# Designing a minibinder against a Holdemania transposase domain

The target was the putative transposase helix-turn-helix domain-containing protein from Holdemania, possibly a single domain of it.

Target sequence: MIMNVKITCFPTLSQRRQLCALSHSAAQFREELFDAMIHHPHLIEDAPLPDVYQSLPTAMLQQVWKQAQRMKLGTKRDQYRIRHTLPSCQWKRTEMEVRENQLVLDSITQPIYYIAPVAQRHLMNQGEVVKITLKEAEDQWAAVLCLLIDERKKELPNVEKPGAVKG

Starting minibinder: MSKEEAKRILLRILANLLKPVKKANAKDPTEESYKEMKKVMYGIAKSYAKEYPDLVTLKEVIEVVREVLRS

Predicted starting complex, target first:
């Protein structure tokens, strides 16, 4: 089962600058992908990732690839909207570690601190975090954690039957 | 901008960064959540001192935490 949990995080000024740099770098790469999809569509899948984009998390590369495809296949309104929206900062399982009150994220020099309410903490303990997205709204920062919960590991009566199939 | 002015700005920014941590704990505070809040506030402050070692000291950032806790 997959579900999202939202927690409050507190990046420092330097970390906010690093996050902003990732989003702008991803937006620049999206523009280059879009241009390549139009002018060199048969070569784009084999092209190596330029060195300047090597610090982008894989989740962000996947995000902007899809956005560039939507810019090509969508309406002029879709293209305009995507071009005026910064990509979200995202990390997958191998690019991050969730600690008790710290998010350790690739390309961010120090852990980002967070607080999770008890309900969110319980959900985080029941599952594995497979993706983190950082978002800013109204000068507040949140982390959206994508949780993978194995239903056989749930503490529910119907999942603890020993020998339901075998012992 | 002078070093002294930059220090004052950085310490004010830190205080403003710490206030939301305190606010996040305010709805239904427990002894456990208060300890967590303090742990996070001190962690942020210590990271801040590492980021600006020429402008702010560990002692100064810890005092900002204490001021925010008292407010």
């Amino acid at each position: 089962m997959i579900m999202n949990v939202k927690i409050t995080c507190f990046p420092t000024l330097s970390q906010r600058r690093q996050l902003c740099a990732l989003s702008h770098s991803a937006a620049q790469f999206r523009e280059e992908l879009f241009d390549a999809m139009i002018h060199h569509p048969h070569l784009i899948e084999d092209a190596p990732l330029p060195d300047v984009y090597q610090s982008l998390p894989t989740a962000m590369l996947q995000q902007v690839w899809k956005q560039a495809q939507r810019m090509k296949l969508g309406t002029k309104r879709d293209q305009y909207r995507i071009r005026h929206t910064l990509p979200s900062c995202q990390w997958k399982r191998t690019e991050m570690e969730v600690r008790e009150n710290q998010l350790v994220l690739d390309s961010i020099t120090q852990p980002i601190y967070y607080i999770a309410p008890v309900a969110q903490r319980h959900l985080m303990n029941q599952g594995e975090v497979v993706k983190i997205t950082l978002k800013e709204a109204e000068d507040q920062w949140a982390a959206v954690l994508c949780l993978l919960i194995d239903e056989r590991k749930k503490e529910l009566p119907n999942v603890e039957k020993p020998g339901a199939v075998k012992g | 901008m002078s070093k002294e002015e930059a220090k004052r700005i950085l310490l004010r920014i830190l205080a403003n960064l710490l206030k939301p941590v305190k606010k996040a704990n305010a709805k239904d505070p427990t002894e456990e959540s208060y300890k967590e809040m303090k742990k996070v506030m001190y962690g942020i402050a210590k990271s801040y001192a590492k980021e600006y070692p020429d402008l702010v000291t560990l002692k100064e950032v810890i005092e900002v935490v204490r001021e925010v806790l008292r407010s």

All structures and binding outcomes described here were computed, and no affinity measurement supports them.

## Variant 1

K27→G + S47→N was predicted to be highly damaging relative to the starting design, which was kept. Binder position 27, in a loop, had no stable contact before or after. On helix 2, N47 only grazed the target around Q110 and Y113, as serine had. Binder V21 left target F10 while contacts appeared elsewhere, which did not clearly explain the loss.

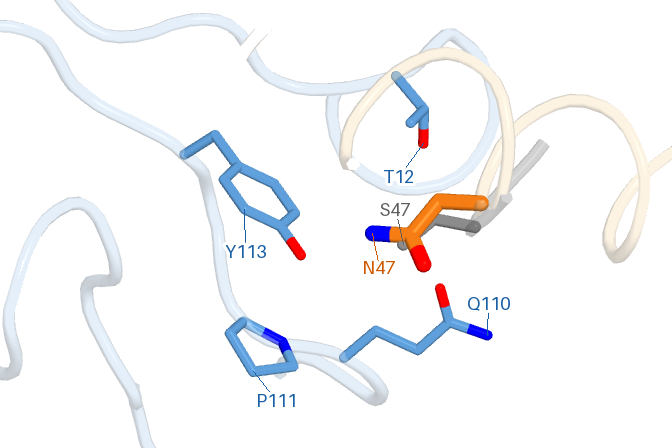
S47→N near target T12, Q110, P111 and Y113, with the old side chain gray, the new one orange and target residues blue. These views use one predicted model apiece and draw its polar contacts as dashes; the description keeps to bonds found in a majority of the models.

## Variant 2

K39→Q + E51→L was computed to be very unfavorable, and no reliable complex emerged. On helix 2, K39 had formed a salt bridge with target E100, and E51 had hydrogen-bonded to target T12 while resting against S14. Glutamine lacks the charge for the first role and leucine the polar group for the second, so either could have been responsible.

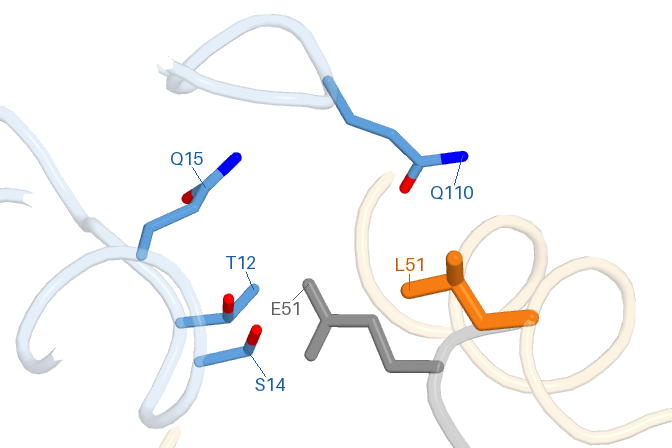
E51→L beside target T12, S14, Q15 and Q110.

## Variant 3

With P20→Q + A24→N, predicted affinity rose sharply, and this became the best design so far. On helix 1, P20 had touched only target F10, whereas Q20 reached T8 as well. N24 met target P117, where alanine had made no lasting contact. Binder M1 and I9 also settled against target L13, and binder I13 against T12, although V21 lost F10. Longer side chains and the removal of a helix-straining proline may have seated the helix better, but neither substitution was tested alone.

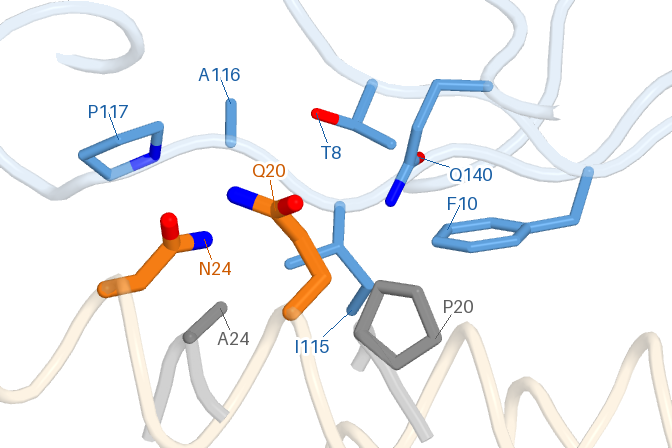
P20→Q + A24→N near target T8, F10, P117 and Q140, with the old binder laid onto the new pose.

## Variant 4

I9→N + L17→F + I44→N was predicted to be severely damaging, leaving no dependable binding mode. Binder I9 had lain against target L13, while L17 and I44, from different helices, had enclosed target F10 and touched I115 and Y113, respectively. Polar asparagines and a bulkier ring probably disrupted this hydrophobic fit.

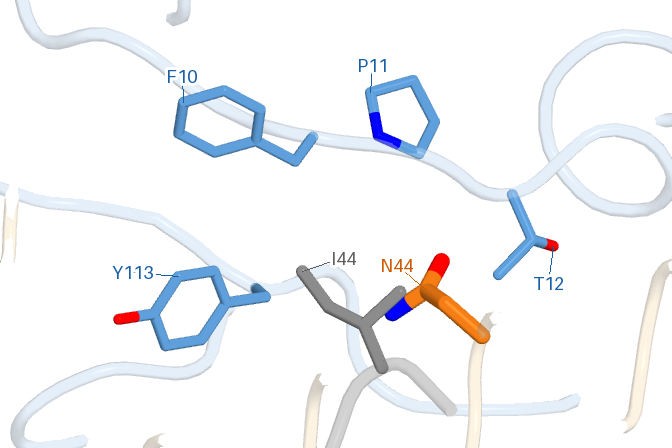
I44→N beside target F10, P11, T12 and Y113.

## Variant 5

After L17→I + E51→Q, predicted affinity fell steeply. Binder I17 kept target F10 but lost I115, and Q51 retained the hydrogen bond to target T12 without nestling against it. The early part of helix 1 also lost its contacts with target L13 and T12. Even conservative changes of branching and charge apparently disturbed the fit.

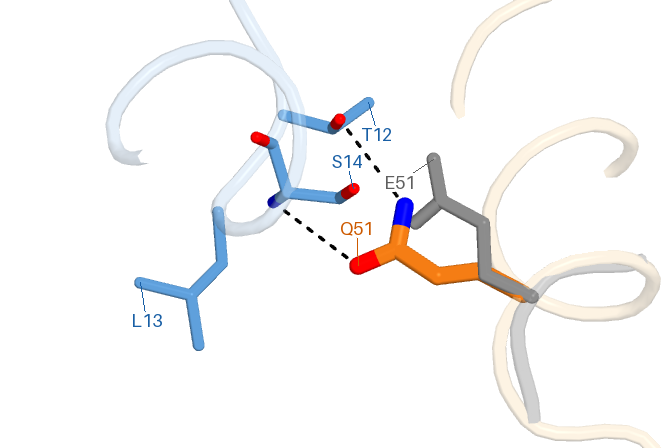
E51→Q near target T12, L13 and S14, with the old binder laid onto the new pose.

## Variant 6

N24→I + K39→Y + E51→H was computed to be strongly unfavorable. The binder moved on the target, with I24 meeting T8 and F10 instead of P117. Binder Y39 lay against target N101 in place of the salt bridge to E100, and H51 lacked the hydrogen bond to target T12. Losing these polar anchors may have let the binder slide.

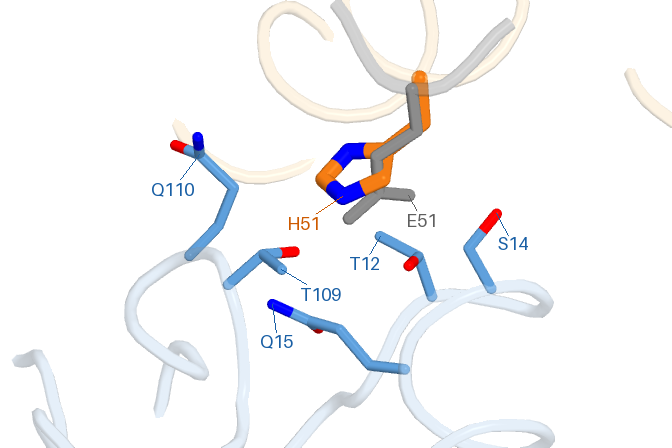
E51→H among target T12, S14, Q15 and Q110.

## Variant 7

E36→R + K50→L was predicted to be damaging. On helix 2, E36 had paired with target R121. Arginine kept the hydrogen bond to target N101 and found a salt bridge with E100, but brought positive charge close to R121. Binder L50 also largely gave up lysine's contact with target Q110. Repulsion or the lost packing could have outweighed the new bridge.

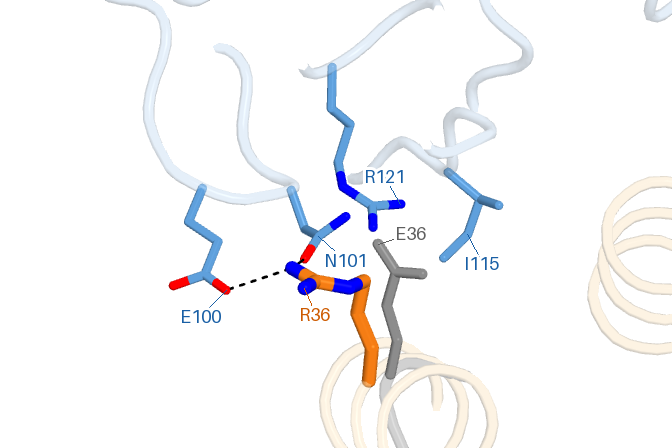
E36→R among target E100, N101, I115 and R121.

## Variant 8

I9→D + I13→V + S47→N was predicted to be advantageous and became the best design so far, retaining Q20 and N24. Binder D9 stayed against target L13 and added a salt bridge with R16, while the smaller V13 made only light contact. N47 rested on target Q110 and hydrogen-bonded to the backbone of P111. Further hydrogen bonds joined binder Q20 to target Q140 and binder Y48 to the target L13 backbone.

These polar links plausibly outweighed the new proximity of binder R12 to target R16. N47 had lacked its backbone bond in variant 1, so its value may have depended on context.

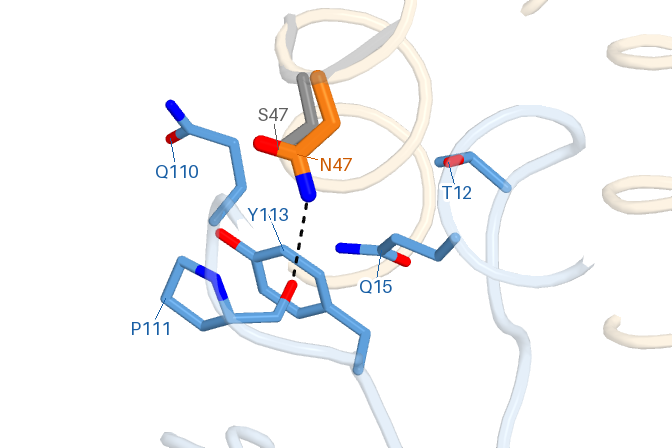
S47→N beside target Q110, P111 and Y113.

## Variant 9

D9→F + Q20→S lowered predicted affinity greatly. Binder F9 still touched target L13 but could not pair with R16. Serine at position 20 scarcely reached target T8 and F10, and lost I115 and the hydrogen bond to Q140. Charge at one position and reach at the other may both have mattered.

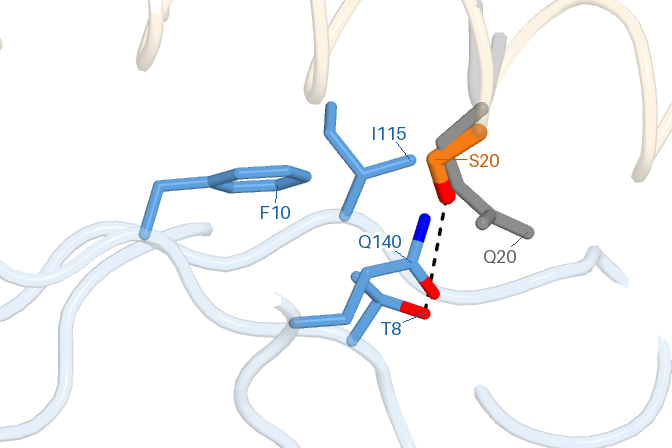
Q20→S facing target T8, F10, I115 and Q140.

## Variant 10

D9→F + L17→R + G43→P was computed to be highly unfavorable, and the binder could not be placed with confidence. Besides removing the salt bridge to target R16, it put a charge where leucine had met target F10 and I115. Binder G43 had merely brushed target Y113, but proline there could have distorted helix 2.

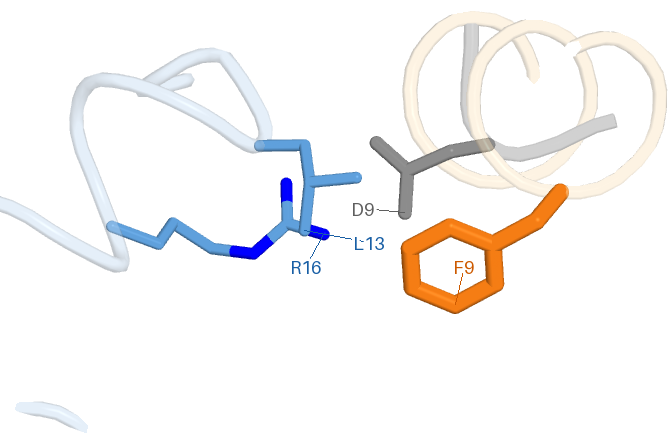
D9→F near target L13 and R16, with the variant laid onto the earlier design's pose.

## Variant 11

For D9→E + Q20→M + Y52→N, predicted affinity fell. Binder E9 preserved the salt bridge with target R16 but left L13, and M20 kept glutamine's packing without its bond to target Q140. In a binder loop, Y52 had covered target L13 and S14 and hydrogen-bonded to the S14 backbone; asparagine did neither. Reduced coverage of L13 was a plausible cause.

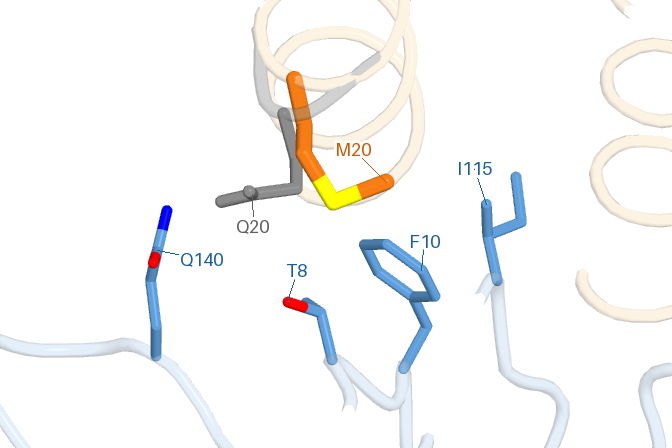
Q20→M against target T8, F10, I115 and Q140.

## Variant 12

L17→Y + E51→R was predicted to be very damaging. Binder Y17 still met target F10 and I115, while R51 hydrogen-bonded to target S14 instead of T12. Elsewhere, binder Q20 lost its bond to target Q140, and binder E36 lost R121 and approached the like-charged E100. The larger side chains may have pushed neighboring interactions out of alignment.

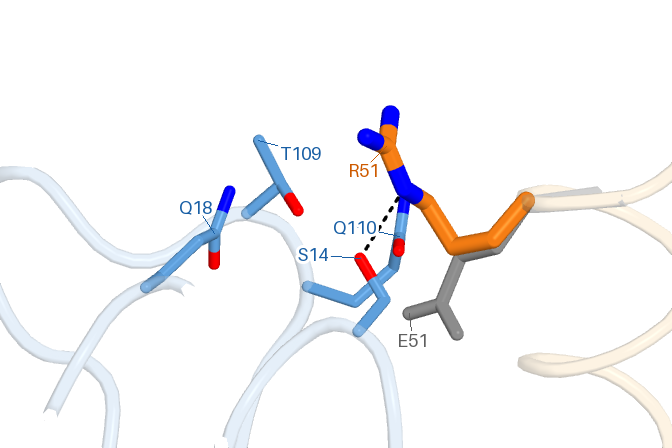
E51→R near target S14, Q18 and Q110, with the old binder laid onto the new pose.

## Variant 13

R12→S + L17→F + V40→L was computed to be unfavorable. Binder S12 shed both arginine's salt bridge with target D139 and its repulsion from R16. F17 kept target F10 and I115, and L40 kept N101 and Y113, but binder E36 lost N101 and binder K39 lost E100. Extra bulk at the hydrophobic center may have displaced these polar neighbors.

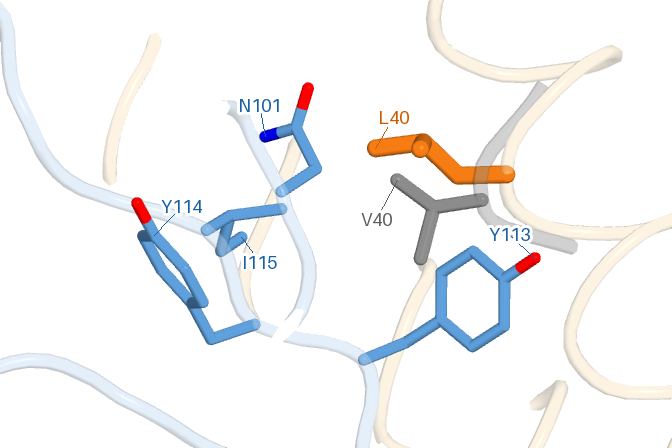
V40→L beside target N101, Y113 and I115.

## Variant 14

Q20→E + Y52→F was predicted to be tolerated, with no clear gain, so variant 8 remained the best design so far. Binder E20 lost target I115 but hydrogen-bonded to T8 and Q140. F52 still covered target L13 and S14 without the backbone hydrogen bond. Taken with variant 11, this suggested that the ring mattered more than its hydroxyl.

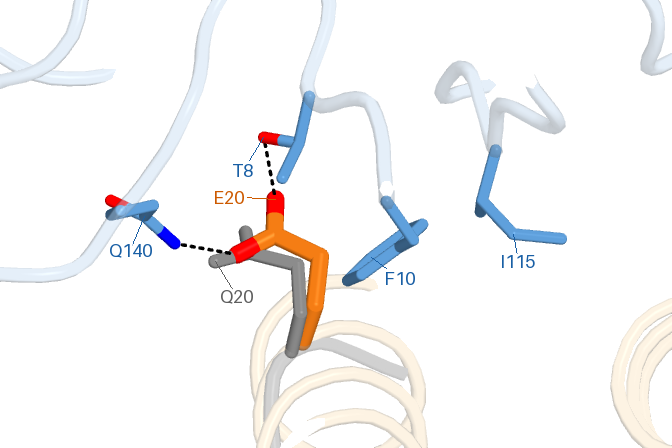
Q20→E near target T8, F10, I115 and Q140.

## Variant 15

With A6→S + L17→R + V21→I, predicted affinity dropped markedly. Binder position 6 made no stable contact either way. R17 abandoned target F10 and I115 and lay near the like-charged R16, while I21 took up F10 in a displaced binding mode. Binder D9 lost target L13 and R16. A charge at position 17 seemed poorly suited to the nonpolar patch.

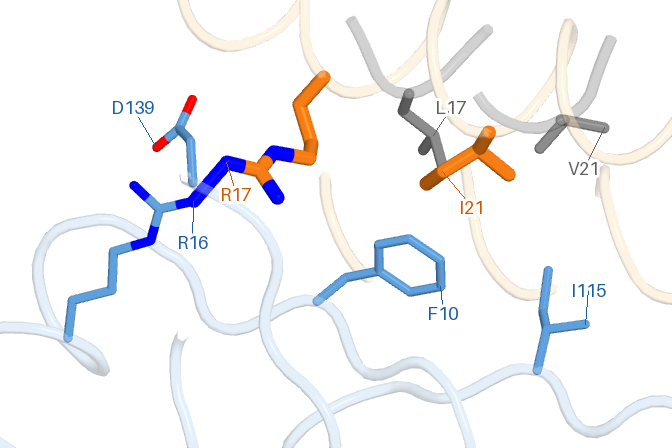
L17→R + V21→I near target F10, R16 and I115, with the old binder laid onto the new pose.

## Variant 16

Y48→N + K50→E was computed to be strongly unfavorable. Binder N48 still touched target T12 but lacked tyrosine's hydrogen bond to the L13 backbone, while position 50 only skimmed target Q110 before and after. Binder D9 also lost target L13, and Q20 its bond to Q140. Asparagine was probably too short, although the charge reversal could have contributed.

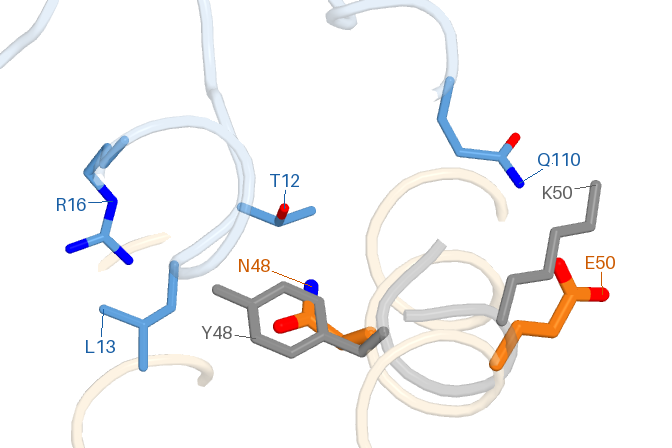
Y48→N + K50→E near target T12, L13, R16 and Q110.

## Variant 17

N16→M + E36→P left predicted affinity essentially unchanged and was not adopted. Binder position 16 remained marginal to target F10 and D139. P36 still touched target N101 but gave up the hydrogen bond to it and the salt bridge with R121. Those links appeared dispensable, perhaps because binder E31 now met target P117 and bonded to the V118 backbone.

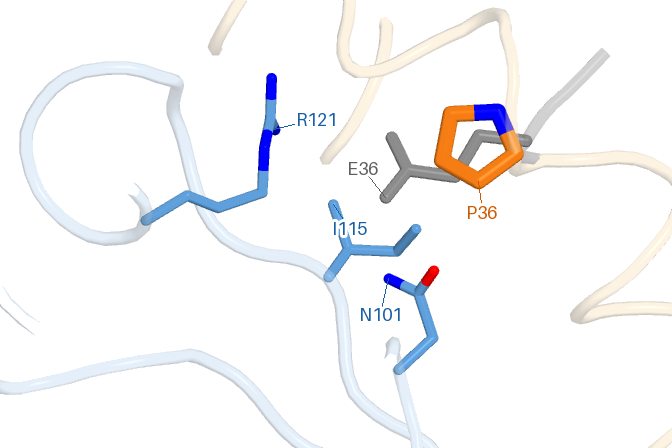
E36→P near target N101, I115 and R121.

## Variant 18

R12→Q + Q20→K + N47→Q was computed to be neutral and was not carried forward. Binder Q12 lost the attraction to target D139 along with the repulsion from R16. K20 kept target T8 and F10 but not I115 or Q140, suggesting that length counted for more than that hydrogen bond. Binder Q47 preserved the bond to the target P111 backbone and added one to Q15, possibly compensating.

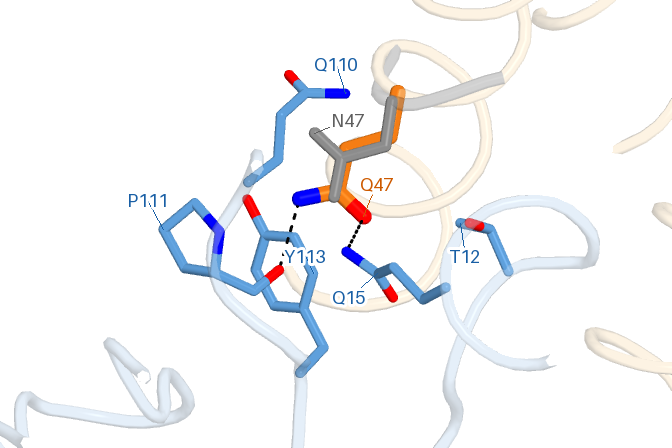
N47→Q among target T12, Q15, Q110, P111 and Y113.

## Variant 19

R12→L + L17→A + N47→A was predicted to be severely damaging. Binder L12 and A17 made no stable contacts, and A47 lost the bond to the target P111 backbone. The binder repositioned, with V21 and N24 moving onto target F10 and D9 leaving L13 and R16. Alanine at position 17 probably left a gap that encouraged this movement.

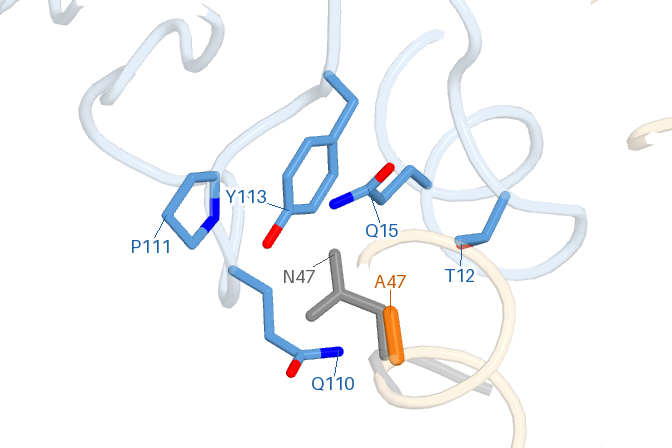
N47→A facing target T12, Q110 and P111.

## The final design

Variant 8 was the best overall, combining P20→Q + A24→N with I9→D + I13→V + S47→N. Its interface was modelled with confidence, and its predicted affinity was far above that of the starting design.

Final sequence: MSKEEAKRDLLRVLANLLKQVKKNNAKDPTEESYKEMKKVMYGIAKNYAKEYPDLVTLKEVIEVVREVLRS

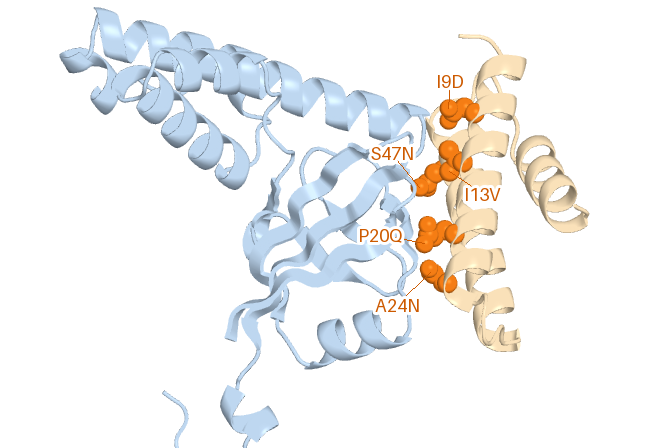
The final complex, with the target pale blue, the binder pale orange and side chains that differ from the start as orange spheres.

## What the predictions favor

The predictions favor a closely fitted hydrophobic center, with binder L17, V21, V40 and I44 covering target F10, Y113 and I115. Every variant that replaced L17 fared worse, whether the new residue was larger, smaller, differently branched or charged, although each carried other substitutions too.

Around target T12 to R16, they favor aspartate at binder position 9, tyrosine at 48, glutamate at 51 and an aromatic ring at 52. All variants replacing E51 were strongly disfavored. Elsewhere they favor a long polar side chain at binder position 20 against target T8 and F10, asparagine at 24 near P117, lysine at 39 opposite E100, and an amide at 47 to reach the P111 backbone. Binder positions 12, 16 and 36 appear more flexible.

The changes to avoid, by these predictions, are added bulk or polarity in the hydrophobic center, short side chains at binder positions 20 and 48, and new positive charge close to target R16 or R121.